User: What surface of the target does this nanobody cover? The target is a putative pre-16S rRNA nuclease from Buchnera aphidicola.

Target sequence: MLILSFDFGTKNIGAAIGQNITYTAHALNSIKVIKGIPDWKKISYLIKYWMPKLIIVGYPLHMDGSKQKMTQKTIIFSKLLKKKYHIDVQLHDERLTTIEAKSILYTNGGYKKLKKKNIDSLSAALILESWFQKTKFKKI

Starting nanobody: QVQLQESGGGLVQPGGSLRLSCAASGDISSFRLMGWYRQSPGKQRELVATINDRGNTNHVYSVKGRFTISRENAKNAWYLQMNSLKPEDTGVYYCHAMDKSYRDSWGQGTQVTVSS

A model of the two together, with the target as the first chain:
């Protein structure tokens, strides 16, 4: 089963695809946001290509669990995804995923892989892998 | 149930090329997505490349420009052309397909070893 994940941002949306059978996720090209509007044509292409049964969206919170400004924009984005595509959308806690993404990119490829595009998309992959770990422990 | 079988693995020197083939036991026109995954020693099985039922492709960043997925509906097969092979490409390569009912099919795997 293929699962698509997003790390929503005001300028870019990180994207990743994962396989629920292998518990692995792979970063995709990021999606531009222009004047607050996501590139819905690109998102529609990803949905048609991958045919995901589930979409995971990172849920931005402060470290104490309180909501950020971005939390509300992310909820609106998630509701639009469900409305447009009729696919289940789950929010998943994304705290620290950007820091973890930088650490992984540095370890695996040094500073040459620390471009902003790579960080955004790797954060989406880490969100999805974090979701797999929770699901794996819930389901045997 | 459709069965998948890989072929074309082997030992190759860095910079060399291999072509993997995945043969399906039935008509692949019912598949919506066909692909290749690989499992490096000590790692989980990871995506390498996909091709959909319209012929559109996707390659993971680490293989882009070096690997090319293709398909041949008449032969019920798809392929992975691997060029400029590196030691980090070593692993067991599995073909994968997903049909319109979200049913997954996996091959048994073929070993690829890139070593001098």
């Amino acid at each position: 089963m293929l699962i698509l994940s997003f790390d929503f941002g005001t300028k870019n949306i990180g994207a990743a695809i994962g396989q629920n059978i292998t518990y692995t996720a792979h970063a995709l090209n990021s999606i531009k946001v222009i004047k607050g509007i996501p590139d819905w044509k690109k998102i529609s292409y990803l949905i048609k290509y991958w045919m995901p049964k589930l979409i995971i969206v990172g849920y931005p919170l402060h470290m104490d669990g309180s909501k950020q400004k971005m939390t509300q924009k992310t909820i609106i984005f998630s509701k639009l995804l469900k409305k447009k595509y009729h696919i289940d959308v789950q929010l998943h806690d994304e705290r620290l995923t950007t820091i973890e993404a930088k650490s992984i990119l540095y370890t695996n490829g040094g500073y040459k892989k620390l471009k902003k595009k790579n960080i955004d998309s790797l954060s989406a992959a880490l969100i999805l892998e974090s979701w797999f770990q929770k699901t794996k422990f819930k389901k045997i | 149930q459709v069965q998948l079988q890989e072929s074309g693995g082997g030992l190759v020197q860095p910079g060399g090329s291999l072509r993997l083939s995945c043969a399906a036991s039935g008509d692949i026109s019912s598949f919506r997505l066909m692909g290749w995954y690989r499992q490096s020693p000590g790692k989980q099985r990871e995506l390498v490349a996909t091709i959909n039922d319209r012929g559109n492709t996707n390659h993971v960043y680490s293989v882009k420009g070096r690997f090319t997925i293709s398909r041949e509906n008449a032969k019920n097969a798809w392929y992975l052309q691997m060029n400029s092979l590196k030691p980090e490409d070593t692993g067991v390569y599995y073909c994968h397909a997903m049909d319109k009912s979200y049913r997954d099919s996996w091959g048994q795997g073929t070993q690829v070893t890139v070593s001098s």

Advisor: It covers the target's N-terminus, the strands and loop from Ile17 to Leu28, and a helix end with its following loop, Tyr49 to Lys53. Numbering is sequential along each chain, with no antibody scheme. Structures and binding effects alike are computed predictions, not measurements.

User: Each step mutates the running best, initially this nanobody. Is L33W bad news for binding?

Advisor: Yes, predicted binding is far worse. Leu33 in CDR1 rests on target Tyr49 and Trp50, and with tryptophan no reliable complex emerges. The larger ring probably crowds them.

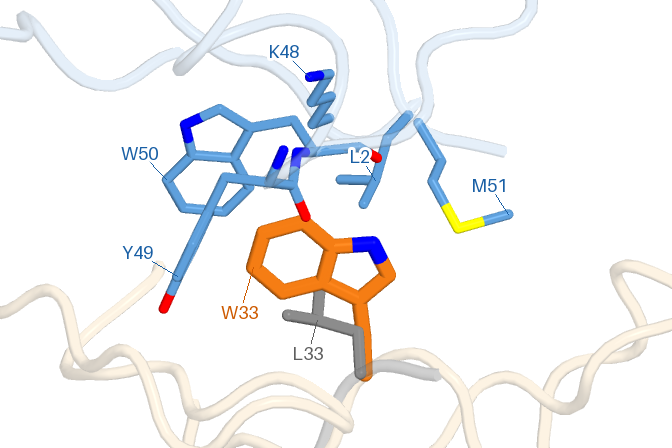
L33W beside target Tyr49, Trp50 and Met51, with the old side chain gray, the new orange and target residues blue. These views use one predicted model apiece and draw its polar contacts as dashes; the description keeps to bonds found in a majority of the models.

User: Does the N52V variant hold on more tightly?

Advisor: Seemingly not; its predicted grip loosens sharply. Asn52 in CDR2 lies against target Tyr49, whereas valine leaves the binder without a dependable pose. The polar amide may matter here.

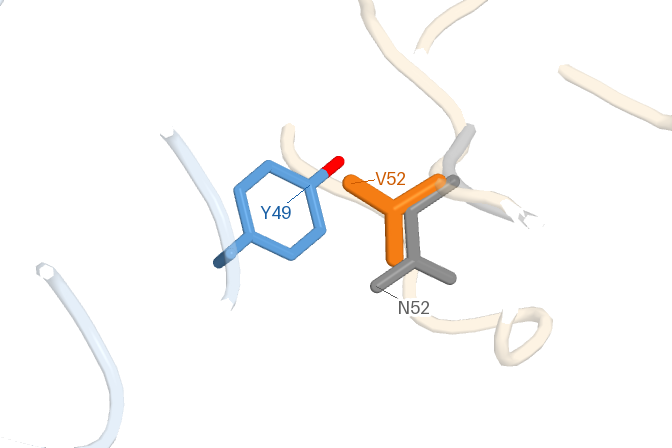
N52V next to target Tyr49.

User: What is your verdict on L33W+Y102M: help, hindrance or neither?

Advisor: A major predicted hindrance, with no convincing pose. Besides replacing Leu33, it removes the CDR3 ring touching target Met51 and Lys53. L33W alone does similar harm, so methionine's effect is unknown.

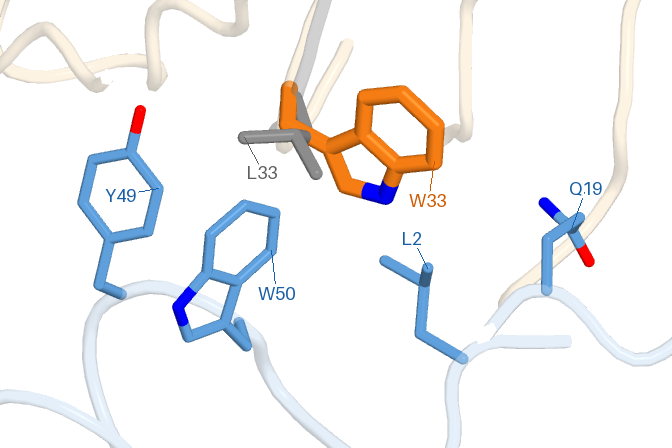
L33W from the paired mutation, with target Leu2, Gln19, Tyr49 and Trp50.

User: Estimate whether K100S improves, impairs or maintains binding.

Advisor: It likely improves binding, and becomes the running best. Lys100 in CDR3 has no stable target contact, and serine only grazes target Met51. Elsewhere, framework Tyr37 gains a hydrogen bond to target Gln19. The benefit may be indirect, from shedding a long, charged side chain.

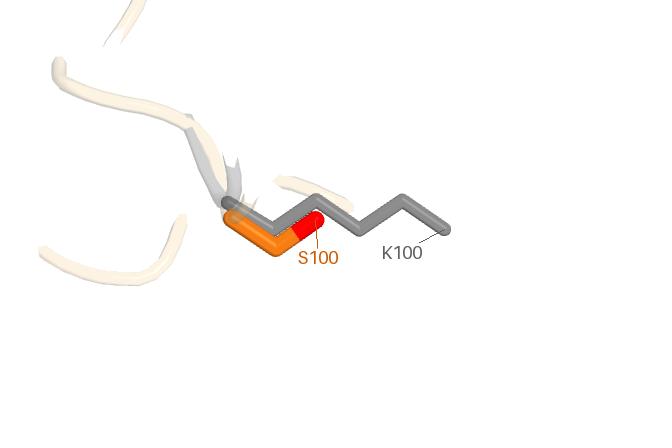
K100S, with no target residue near enough to draw.

User: Is R32N bad news?

Advisor: Yes, very, by prediction. Arg32 in CDR1 leans on target Met51, and the asparagine variant finds no clear placement. It may lack the reach.

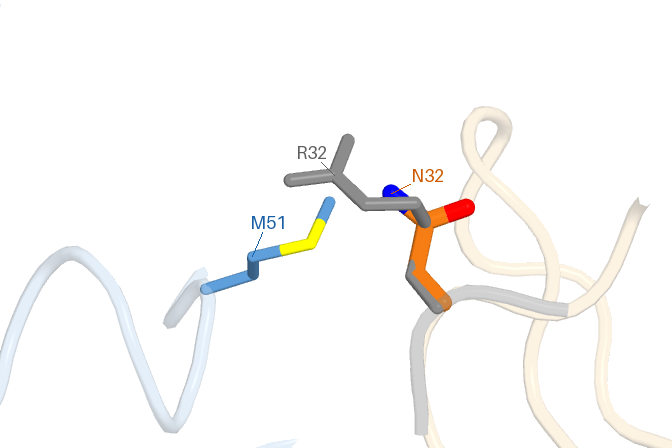
R32N near target Met51.

User: Does T50Y tighten the hold?

Advisor: Seemingly not; the modelled hold is much weaker. Thr50 in CDR2 hydrogen-bonds to target Tyr49 and nestles against it and Trp50. Tyrosine yields no reliable complex, perhaps because it is bulky and carries its hydroxyl too far out.

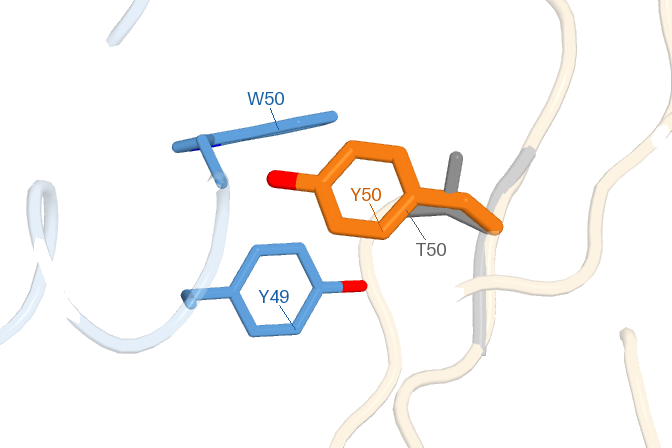
T50Y with target Tyr49 and Trp50.

User: And your verdict on Y102I?

Advisor: A large predicted hindrance. Tyr102 lies against target Met51 and Lys53, and with isoleucine the pose becomes uncertain. A flat ring probably covers this loop better than a short, branched chain.

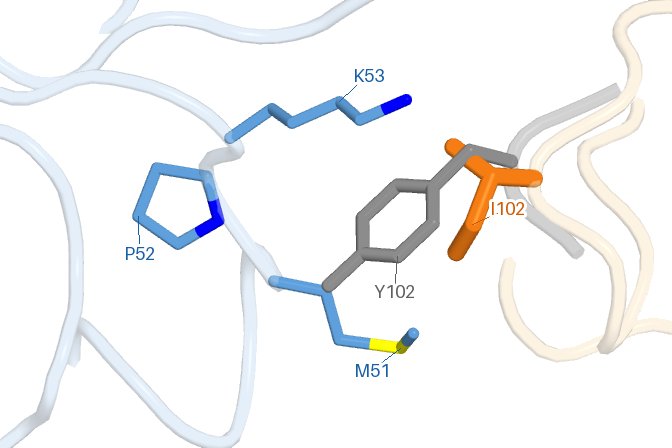
Y102I beside target Met51, Pro52 and Lys53.

User: Estimate the effect of R32K.

Advisor: It likely impairs binding greatly. The binder adopts another pose, with Lys32 on target Tyr45 instead of Met51. Positive charge alone appears insufficient, so arginine's length and flat tip may count.

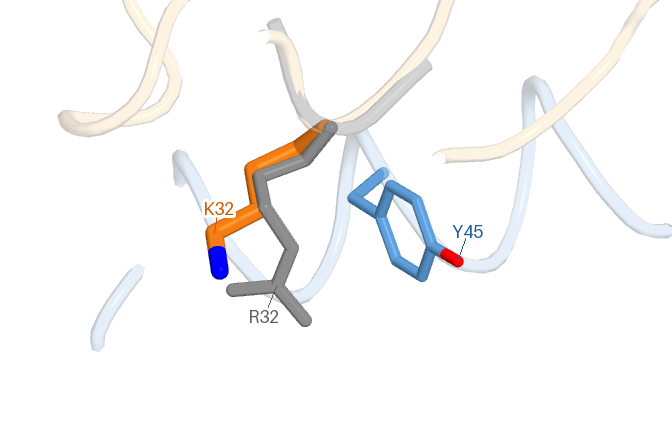
R32K with target Tyr45.

User: Is T50W+I51W bad news?

Advisor: Yes, expected binding drops steeply, and no trustworthy pose remains. The pair replaces hydrogen-bonding Thr50 and its CDR2 neighbour Ile51, which only brushes target Tyr49. Crowding is plausible, but the two effects cannot be separated.

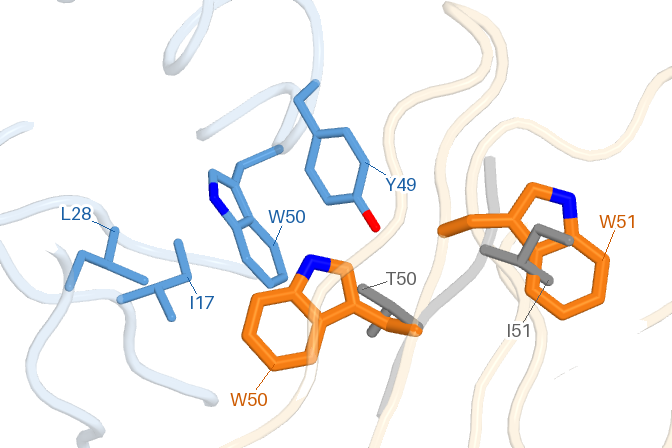
T50W+I51W with target Ile17, Leu28, Tyr49 and Trp50.

User: Does the N52M variant grip more firmly?

Advisor: Seemingly not; it is predicted to grip far less well. No dependable complex forms once methionine replaces Asn52 against target Tyr49. Both branched and flexible nonpolar replacements suffer, suggesting a need for the small amide, though the contacts do not show why.

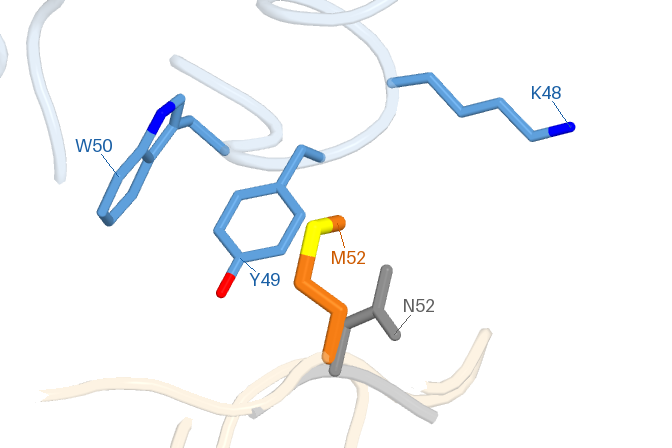
N52M near target Lys48, Tyr49 and Trp50.

User: Is T57P+N58Y a help, a hindrance or neither?

Advisor: A predicted help, and the new running best. In CDR2, Pro57 skims target Tyr49 just as threonine does. Tyr58 keeps asparagine's backbone hydrogen bond to Tyr49 and its packing on Tyr49 and Trp50. It also reaches target Leu28 and His26, hydrogen-bonding to the latter.

In exchange, the binder loses Tyr37's hydrogen bond to target Gln19, Leu47's backbone bond to His26 and Thr50's packing on Tyr49. The ring's wider coverage could explain the gain, but neither mutation is tested alone.

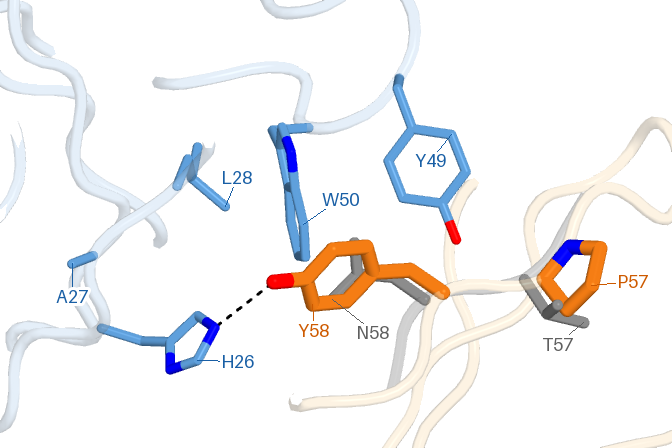
T57P+N58Y with target His26, Leu28, Tyr49 and Trp50.

User: Estimate what T50R does to binding.

Advisor: It likely impairs it severely. Thr50 still hydrogen-bonds to target Tyr49 and touches Trp50, while arginine gives no credible pose. A long, charged chain seems ill suited to this snug site.

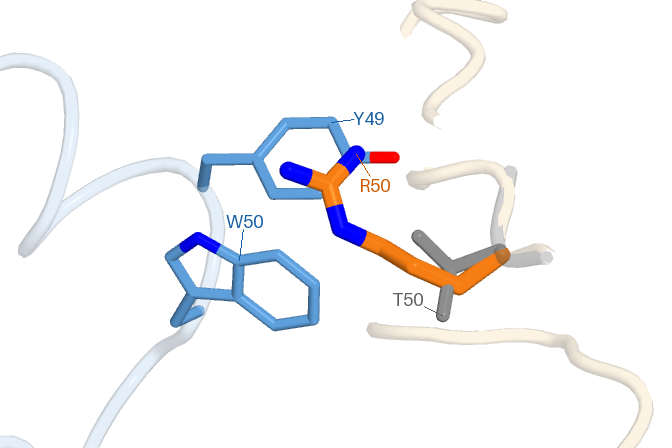
T50R beside target Tyr49 and Trp50.

User: Is M98Y bad news?

Advisor: No, it is predicted good news, and is carried forward. Met98 in CDR3 touches target Leu2 and Met51. Tyrosine keeps both, adds Met1, and hydrogen-bonds to the backbone of Leu2 and Met51. The site apparently suits a ring with a polar tip. Binder Tyr102 also gains contact with target Pro52, and binder Asp104 a hydrogen bond to target Gln19.

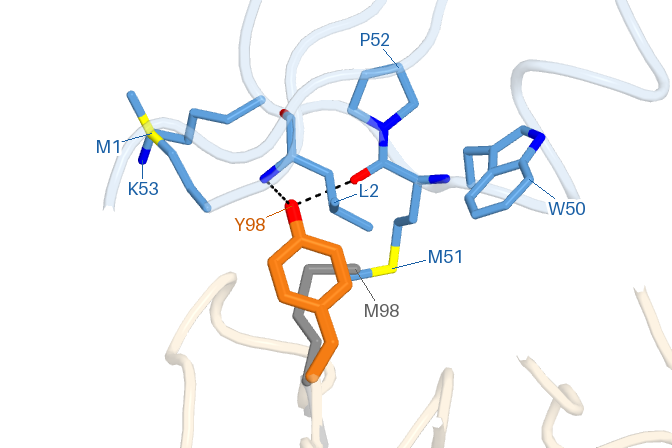
M98Y among target Met1, Leu2, Trp50 and Met51.

User: Does the T50V variant hold on more tightly?

Advisor: Seemingly not; the computed grip loosens greatly. Val50 sits against target Ile99, away from Tyr49 and Trp50, and binder Tyr102 loses target Pro52. Valine is about threonine's size but lacks its hydroxyl, so smallness alone seems insufficient.

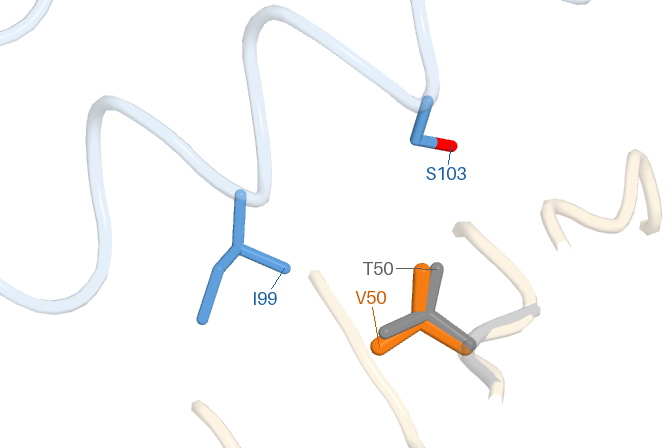
T50V with target Ile99 and Ser103.

User: What is your verdict on D99E?

Advisor: A serious predicted hindrance. Asp99 in CDR3 only grazes target Met51; glutamate makes no lasting contact, and the binder sits differently. The contacts do not explain so large an effect.

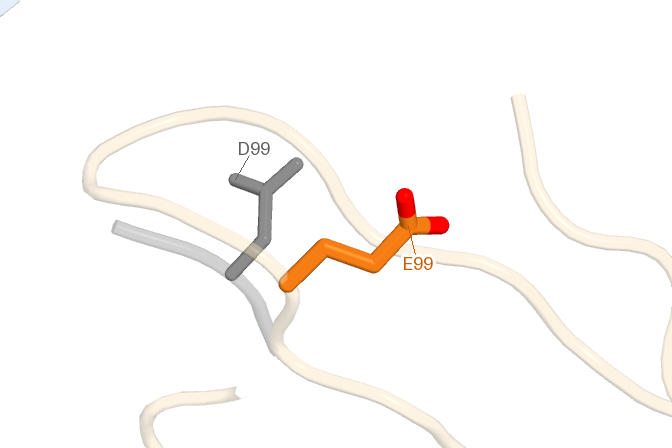
D99E, with no target residue close enough to show.

User: Estimate the effect of Y98W.

Advisor: It likely impairs binding heavily. The pose changes, and Trp98 meets target Leu96 in place of Met1, Leu2 and Met51. Tryptophan is larger and lacks the hydroxyl, so it probably cannot match tyrosine's fit and backbone hydrogen bonds.

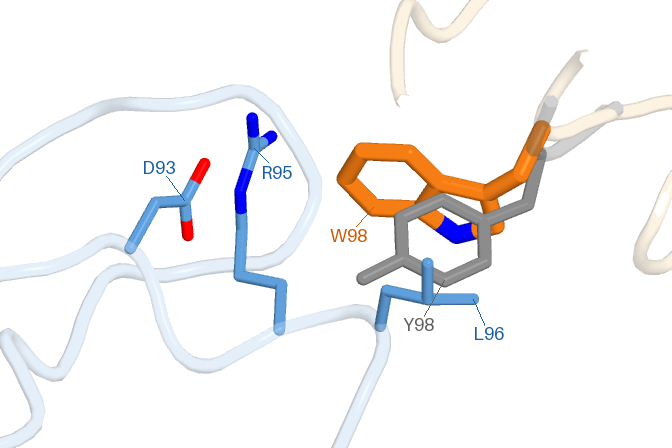
Y98W near target Asp93, Arg95 and Leu96.

User: Which design is best overall?

Advisor: The one carrying K100S+T57P+N58Y+M98Y. Its interface is confidently modelled, and its predicted binding is far better than the starting nanobody's.

Final sequence: QVQLQESGGGLVQPGGSLRLSCAASGDISSFRLMGWYRQSPGKQRELVATINDRGNPYHVYSVKGRFTISRENAKNAWYLQMNSLKPEDTGVYYCHAYDSSYRDSWGQGTQVTVSS

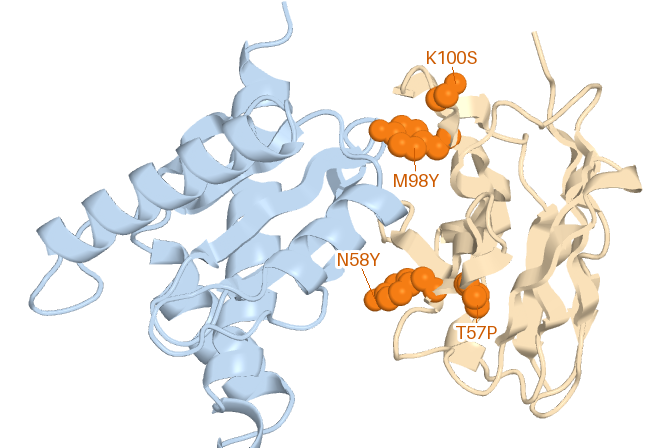
The final complex, with the target pale blue, the binder pale orange and mutated side chains as orange spheres.

User: What does this target want from a binder?

Advisor: Around target Tyr49 and Trp50, the predictions favor compact binder side chains: Leu33, Thr50 with its hydroxyl, and polar Asn52. Binder Tyr58, introduced together with Pro57, extends that patch to target His26 and Leu28.

At the target's N-terminus and the loop from Met51 to Lys53, they favor binder Tyr98 for packing and backbone hydrogen bonds, aromatic Tyr102 and long Arg32, with Asp99 kept and a small serine at 100. Binder Asp104 and framework residues Tyr37, Arg45, Leu47 and Trp106 cover target Gln19 to His26, though none is varied.

The predictions argue against tryptophan at binder positions 33 and 98, bulk or a missing hydroxyl at 50, nonpolar replacements at 52, and isoleucine at 102. Even conservative changes such as R32K and D99E shift the modelled pose.